# Design review: a minibinder for a DUF192 domain-containing protein

The target was a DUF192 domain-containing protein from a Gemmatimonadota bacterium.

Target sequence: MKLLVFLLAAAAAFPFAKPNAEVRLDSGGPANSVTAATEATALVIFRGDTVRAEVANTPETRGQGLMFRDAVPDGTGMLFVFDREAQRSFWMQNTFVALDVAWIDRNFVIVDIQQMEPETTDIHDGARPAMYALEVRQGWFAEKDIRVGDRCELIFSP

Starting binder sequence: LTEEEVREIIKAIRRKLLKVKTDEELGELIDEVGEIVEALLEILEEQAGDVELVSESKDMILEILWSLKFTAEKRGNKELAEKVQAIIDRVEQ

Backbone model:
């Protein structure tokens, strides 16, 4: 606790002039989608309803998420995959599509669902630890009667 | 240092990022984040035996850094995007 307070105070209290950034030409490939262009996909199946999801399983792909998308069509979304079950938070920075997010535990059970409004400043903390999270168009879970406690099946594509 | 403390630090950075409206504000935040990341890396080096802490902490740090970079790119500020990339490279060393 003491260290956290110290670092947070430092973060809040650091006014400084901007240094000029050094040049770095290649940040790892074409636009923010290199990993997404080669990333695995997954089917996330809830009884008779399926989401065809892009997989975000690296810090880069998870950091981008669904930013800058014009739409998230019904039956599509993004599956965030983590190495272990832990507290997971989501936000709507640079995200222009209204989303629902489901936190999913290591047993493939939804442990929380929240609605996220575009471009809001809220940080959305999952109510319980999660190994996965699934983002879909806002309203899709409710329309399909998918609720906390429901179990899914994950089928990853090579 | 604990995973929860790292998580709270990252959330504090995220809250500032969510309020950024100008390139000047983004640049100041990126500079501040660079100093925070250096401090975190030093502390994590002292705790290198806690493999899960270090791995999870670096993942959280990298996620916010990628978010910062994509934000700078969307704003068309290549200079700030490259500055964030330098911090990313530092973490991945």
């Amino acid at each position: 606790m003491k260290l956290l307070v110290f670092l947070l105070a430092a973060a809040a209290a650091f006014p400084f002039a901007k240094p000029n950034a050094e040049v770095r030409l290649d940040s790892g490939g074409p636009a923010n989608s290199v990993t997404a262009a080669t990333e695995a996909t997954a089917l996330v199946i809830f009884r008779g309803d399926t989401v065809r999801a892009e997989v975000a399983n690296t810090p880069e792909t998870r950091g981008q998420g669904l930013m800058f998308r014009d739409a998230v069509p019904d039956g599509t979304g993004m599956l965030f995959v983590f190495d272990r079950e832990a507290q997971r938070s989501f936000w709507m920075q640079n995200t222009f599509v209204a989303l629902d997010v489901a936190w999913i535990d290591r047993n493939f059970v939804i442990v929380d669902i929240q609605q996220m409004e575009p471009e809001t400043t809220d940080i959305h903390d999952g109510a319980r630890p999660a190994m996965y999270a699934l983002e879909v168009r806002q309203g899709w879970f409710a329309e399909k009667d998918i609720r906390v406690g429901d179990r899914c099946e994950l089928i990853f594509s090579p | 240092l604990t995973e929860e403390e790292v998580r709270e630090i990252i959330k504090a950075i995220r809250r500032k990022l969510l309020k950024v409206k100008t390139d000047e504000e983004l640049g100041e935040l990126i500079d501040e984040v660079g100093e925070i990341v250096e401090a975190l890396l030093e502390i994590l080096e002292e705790q290198a035996g806690d493999v899960e802490l270090v791995s999870e902490s670096k993942d959280m740090i990298l996620e916010i850094l990628w978010s910062l970079k994509f934000t700078a790119e969307k704003r068309g500020n290549k200079e700030l995007a490259e500055k964030v990339q330098a911090i990313i490279d530092r973490v991945e060393q």

All structures and binding effects described here were predicted by computation, and none was measured in an experiment.

## Round 1: Asp59Met + Glu63Asp + Ala86Glu

On binder helix 3, Asp59 and Glu63 both formed salt bridges with target Arg62, although Asp59 also lay near the target's like-charged Asp83. Ala86, on helix 4, had no lasting contact.

The modelled interaction got weaker, and the starting design was retained. Met59 rested against target Arg62 without pairing charges, Asp63 kept its bridge, and binder Thr71 lost its hydrogen bond to target Asn94. These polar losses may explain the decline, though no edit was isolated.

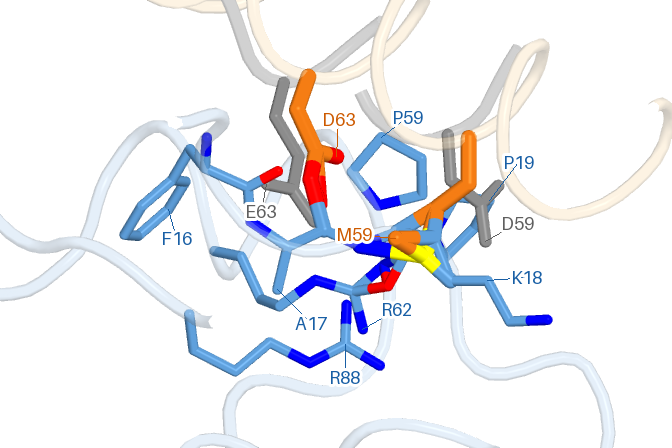
Glu63Asp and Asp59Met near target Pro59, Arg62 and Arg88, with old side chains gray, new ones orange and target residues blue. Here and below, any dashes link polar atoms that lie close in one sampled model; the discussion ignores those that don't recur across predictions.

## Round 2: Trp66Arg

Trp66, on binder helix 3, lay against Pro59 and Glu60 in a target helix.

With arginine there, the modelled interaction became far weaker, and the edit was dropped. The binder could no longer be placed reliably, so no new contacts could be assigned. The broad indole ring probably supplied packing that a flexible, charged side chain could not replace, even beside a glutamate.

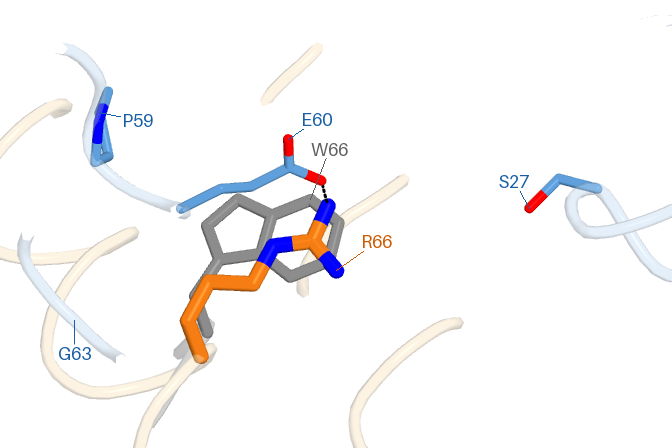
Trp66Arg with target Pro59, Glu60 and Gly63.

## Round 3: Leu1Phe + Glu5Ile + Leu18Val

The binder's N-terminal Leu1 had no regular partner. On helix 1, Glu5 touched target Leu4, and Leu18 met target Gln93, Thr121 and Ile123.

The modelled interaction was essentially unchanged, and the edits were not kept. In a different pose, Phe1 and Ile5 reached target Ala11, Ile5 also met target Phe14, and the shorter Val18 lost target Ile123. Hydrophobic gains and losses may have cancelled.

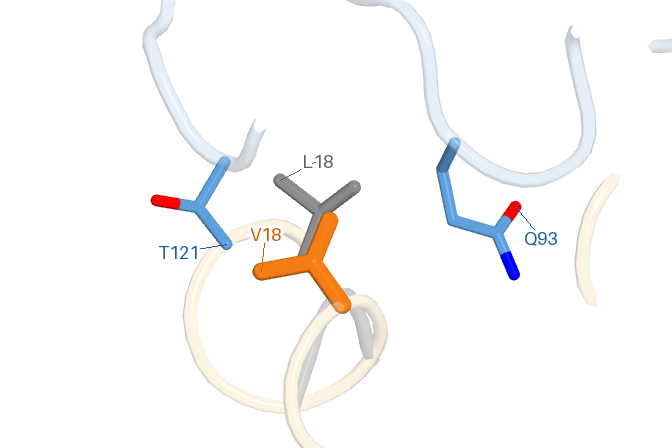
Leu18Val beside target Gln93 and Thr121, with the old binder overlaid on the new pose.

## Round 4: Glu3Asn + Leu17Arg + Glu52Arg

Binder Glu3 on helix 1 and Glu52 on helix 3 each formed a salt bridge with target Arg84. Leu17, on helix 1, only grazed target Gln93.

This set weakened the modelled interaction and was discarded. The binder adopted another pose, with Arg17 making a backbone hydrogen bond to target Gln93. Both bridges disappeared, however, and Arg52 put positive charge beside target Arg84, which plausibly outweighed the gain.

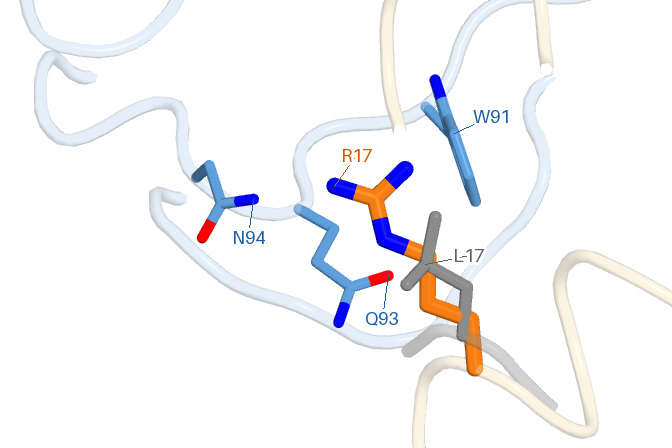
Leu17Arg near target Trp91, Gln93 and Asn94, with the old binder overlaid on the new pose.

## Round 5: Glu8Tyr + Arg15Met + Glu56Asp

On binder helix 1, Glu8 had no stable contact and Arg15 brushed target Ile123. Glu56, on helix 3, paired with target Arg84 and Arg88.

The result was a weaker modelled interaction, so the starting design stood. Tyr8 found no partner and Met15 settled against target Ile123, while Asp56 bridged only to target Arg84. Aspartate may have been too short to serve both arginines, although binder Glu32 also lost touch with target Phe14.

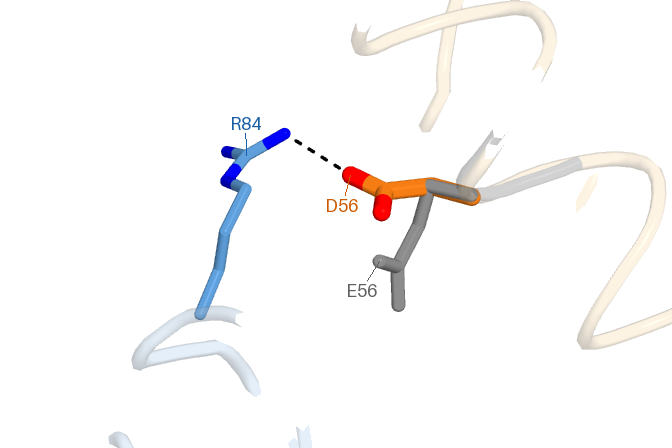
Glu56Asp and target Arg84, with the old binder superimposed on the new pose.

## Round 6: Glu5Asp

Glu5, early in binder helix 1, leaned on target Leu4.

Shortening it made little difference to the modelled interaction, and the edit was left behind. Asp5 had no persistent contact, suggesting that the meeting of an acidic side chain with leucine had contributed little.

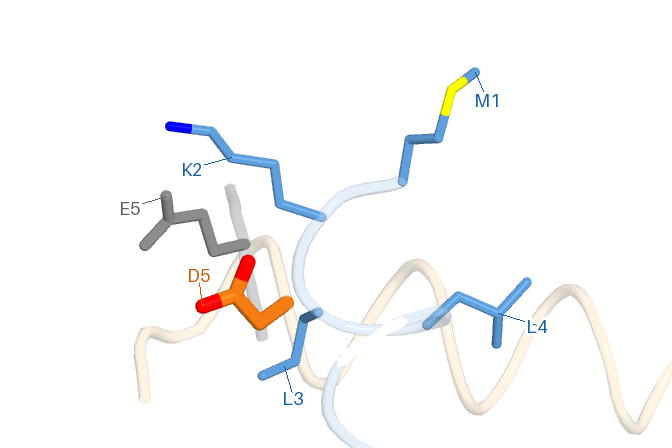
Glu5Asp near target Met1, Lys2, Leu3 and Leu4.

## Round 7: Glu3Lys + Arg15Met + Asp59Asn

Binder Glu3 and Asp59 formed salt bridges with target Arg84 and Arg62, respectively, while binder Arg15 lightly touched target Ile123.

The modelled interaction weakened, and none of the edits was adopted. In the altered pose, Met15 again met target Ile123, but Lys3 had no partner and Asn59 made only glancing contacts. As in rounds 1 and 4, removing acids that faced target arginines was a likely cost.

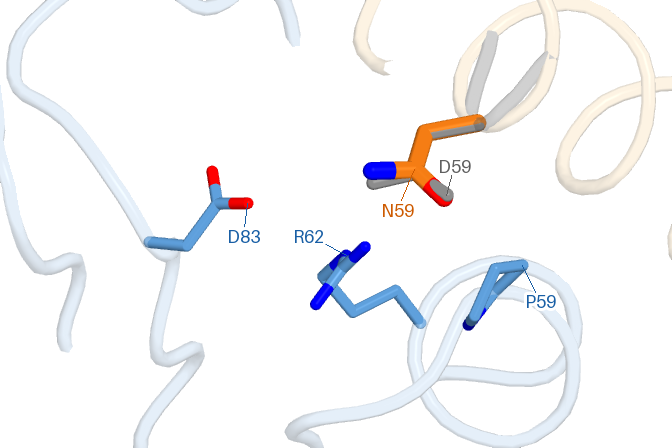
Asp59Asn near target Pro59, Arg62 and Asp83, with the old binder overlaid on the new pose.

## Round 8: Lys16Phe + Leu62Tyr

Lys16, on binder helix 1, had no consistent contact. Leu62, on helix 3, sat against target Pro59.

A much weaker modelled interaction followed, and the pair was rejected. Phe16 skimmed target Phe6, Tyr62 still met target Pro59, and binder Glu32 lost target Phe14. Tyrosine may have fitted less well than leucine, but the contacts did not explain so large a drop.

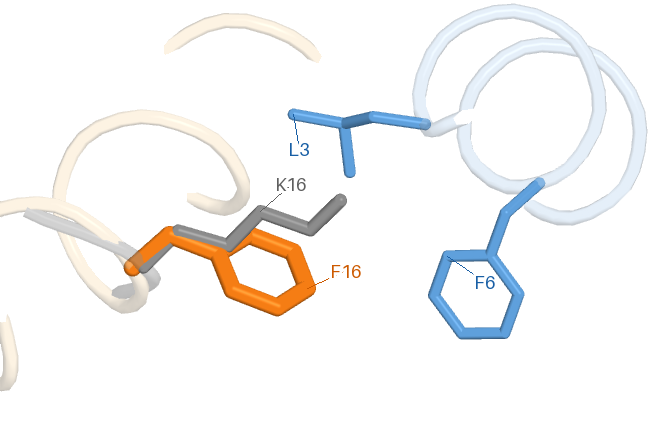
Lys16Phe near target Leu3 and Phe6, with the old binder superimposed on the new pose.

## Round 9: Leu17Met + Glu28Asn

Binder Leu17 on helix 1 and Glu28 on helix 2 had only marginal contact with target Gln93 and Phe16, respectively.

The modelled interaction got stronger, making this the best design so far. Met17 made a backbone hydrogen bond to target Gln93, Asn28 had no stable partner, and binder Glu32 lost target Phe14. Methionine may have helped helix 1 settle, though its effect could not be separated from that of Asn28.

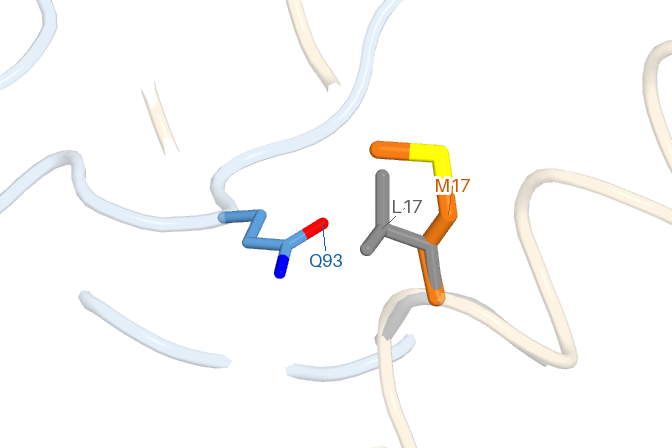
Leu17Met and target Gln93, with the old binder overlaid on the new pose.

## Round 10: Leu18Met + Ala39Glu + Lys74Tyr

In the round 9 binder, Leu18 touched target Gln93 and Thr121, Ala39 on helix 2 had no regular partner, and Lys74 on helix 3 lay against target Phe68.

Together these edits strengthened the modelled interaction, and all were carried forward. Met18 added target Trp91 and Ile123, Glu39 reached target Lys2 and Leu4, and Tyr74 met target Phe68 and Phe96. A flexible methionine and an aromatic ring plausibly covered more nonpolar surface, but the credit belonged to the set.

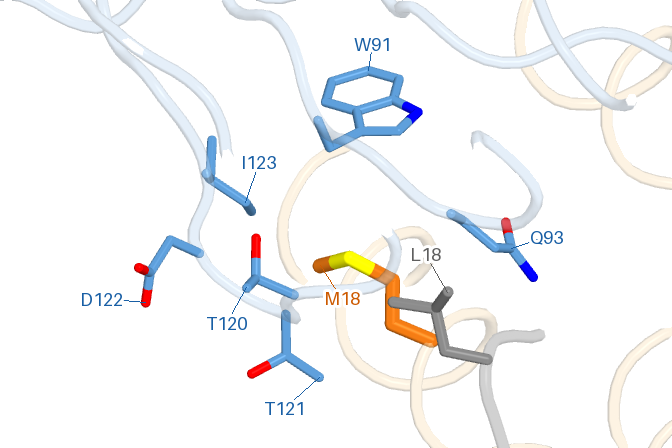
Leu18Met among target Trp91, Gln93, Thr121 and Ile123.

## Round 11: Arg14Lys

In the best design so far, Arg14 on binder helix 1 rested on target Trp91.

Lysine gave a stronger modelled interaction and was kept. Lys14 touched both Trp91 and Ile123 of the target, while binder Met18 lost target Gln93. The slimmer side chain probably fitted this hydrophobic patch better while retaining a charged tip.

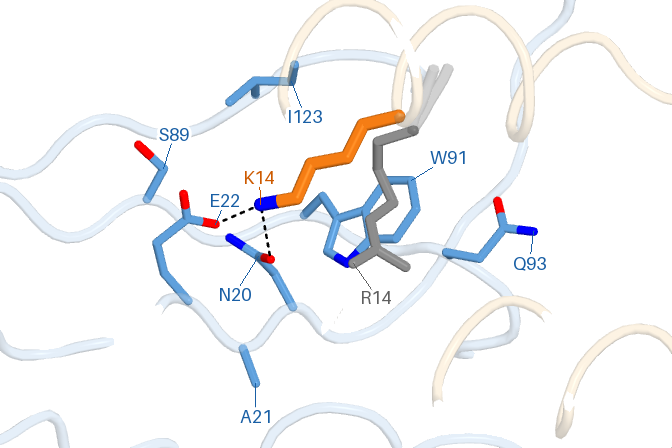
Arg14Lys near target Ser89, Trp91 and Ile123.

## Round 12: Lys14Leu

The binder's new Lys14 lay against target Trp91 and Ile123.

Replacing it made the modelled interaction far weaker, so lysine stayed. Leu14 kept the same partners, but binder Met17 lost a contact with target Trp91, while Met18 regained target Gln93. Position 14 may have needed a long, flexible chain with a positive end, although no salt bridge was seen to account for this.

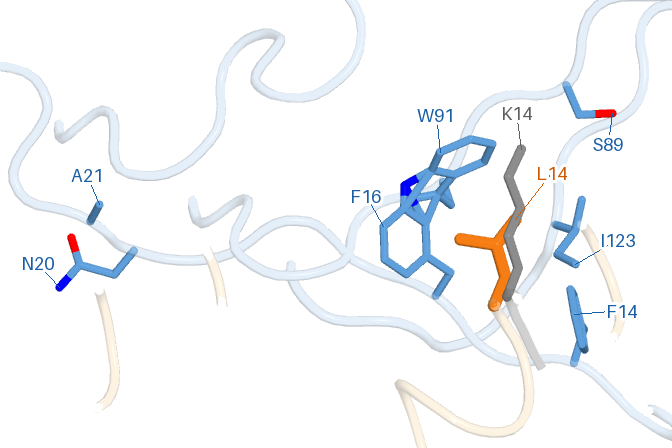
Lys14Leu near target Ser89, Trp91 and Ile123.

## Round 13: Glu35Gln + Leu40Lys + Ser67Thr

On binder helix 2, Glu35 grazed target Leu3 and Leu40 met target Leu4. Ser67, on helix 3, hydrogen-bonded to the backbone of target Gly63.

The modelled interaction held about level, and the edits were not taken up. Gln35 and Lys40 had no lasting contacts, while Thr67 preserved the hydrogen bond and added target Met67. Binder Phe70 exchanged target Phe68 for Met67. These gains and losses may have balanced.

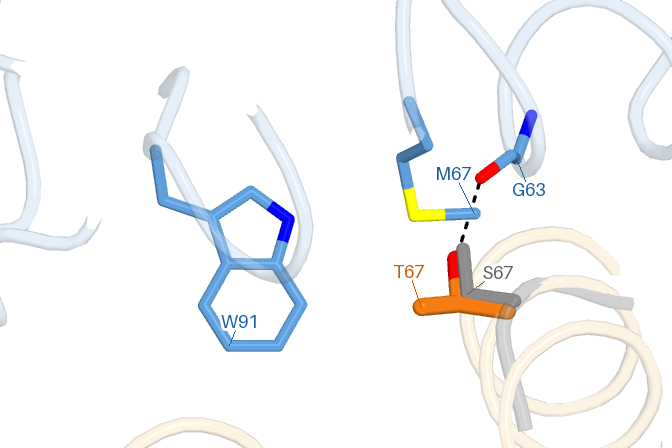
Ser67Thr with target Gly63, Met67 and Trp91.

## Round 14: Met18Phe

Met18, on binder helix 1, contacted target Trp91, Thr121 and Ile123.

No clear change in the modelled interaction resulted, and methionine remained. Phe18 kept target Trp91 and Thr121 but traded Ile123 for Gln93, suggesting that the site tolerated different hydrophobic shapes.

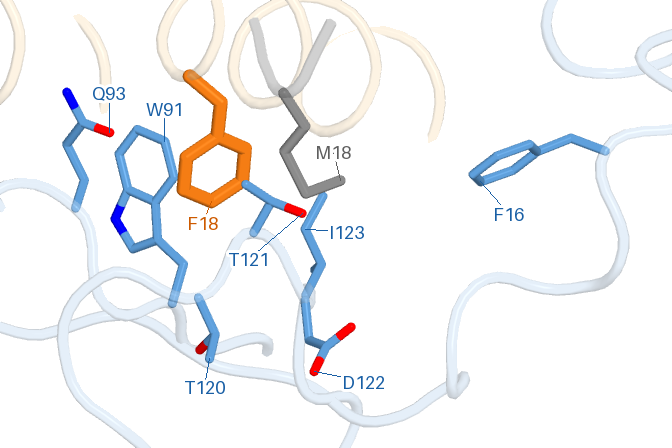
Met18Phe among target Trp91, Gln93, Thr121 and Ile123.

## Round 15: Lys19Arg

Lys19, on binder helix 1, had no persistent contact with the target.

The modelled interaction stayed much the same, and the edit was set aside. Arg19 also found no partner, so exchanging one positive side chain for another probably mattered little.

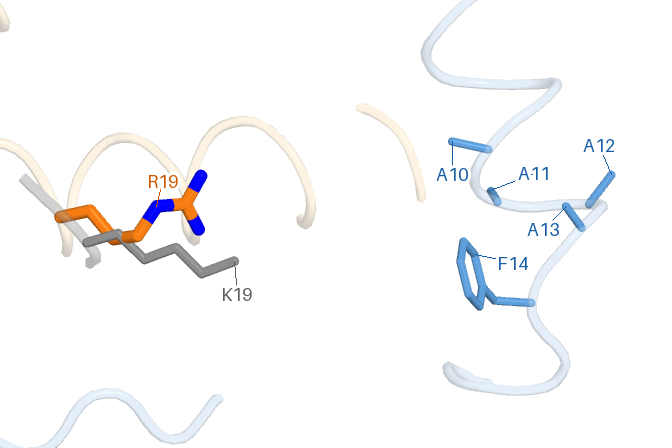
Lys19Arg with target Ala10 through Phe14.

## The overall best design

The round 11 design was the best overall, carrying Arg14Lys + Leu17Met + Leu18Met + Glu28Asn + Ala39Glu + Lys74Tyr. Its modelled interaction was far stronger than that of the starting design, and its interface was predicted with confidence.

Final binder sequence: LTEEEVREIIKAIKRKMMKVKTDEELGNLIDEVGEIVEELLEILEEQAGDVELVSESKDMILEILWSLKFTAEYRGNKELAEKVQAIIDRVEQ

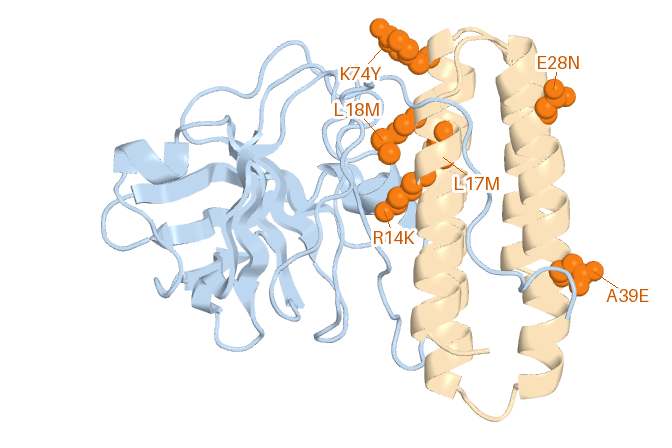
The final complex, with the target pale blue, the binder pale orange and side chains that differ from the start as orange spheres.

## What the predictions favored

On binder helix 1, the predictions favored long, flexible side chains around target Trp91 and Ile123. Lys14 had the clearest support, outperforming arginine and leucine in single edits. Met17 and Met18 arrived in combinations, and phenylalanine served about equally at position 18.

On helix 3, the preferred design placed Leu62 and Trp66 against target Pro59, Phe70 and Tyr74 against target Phe68, and small hydroxyl side chains at 67 and 71 to hydrogen-bond with target Gly63 and Asn94. Helix 2 met the target's N-terminal leucines through Glu39, Leu40 and Ile43, with less evidence of specific requirements.

The predictions also favored acids facing target Arg62, Arg84 and Arg88, supplied in the final binder by Glu3, Glu56 and Glu63. Every combination that removed or shortened an acid facing these arginines weakened the modelled interaction, although none of those edits was tested alone. The changes to avoid most, given their large predicted losses, were Trp66Arg, Lys14Leu and the pair Lys16Phe + Leu62Tyr.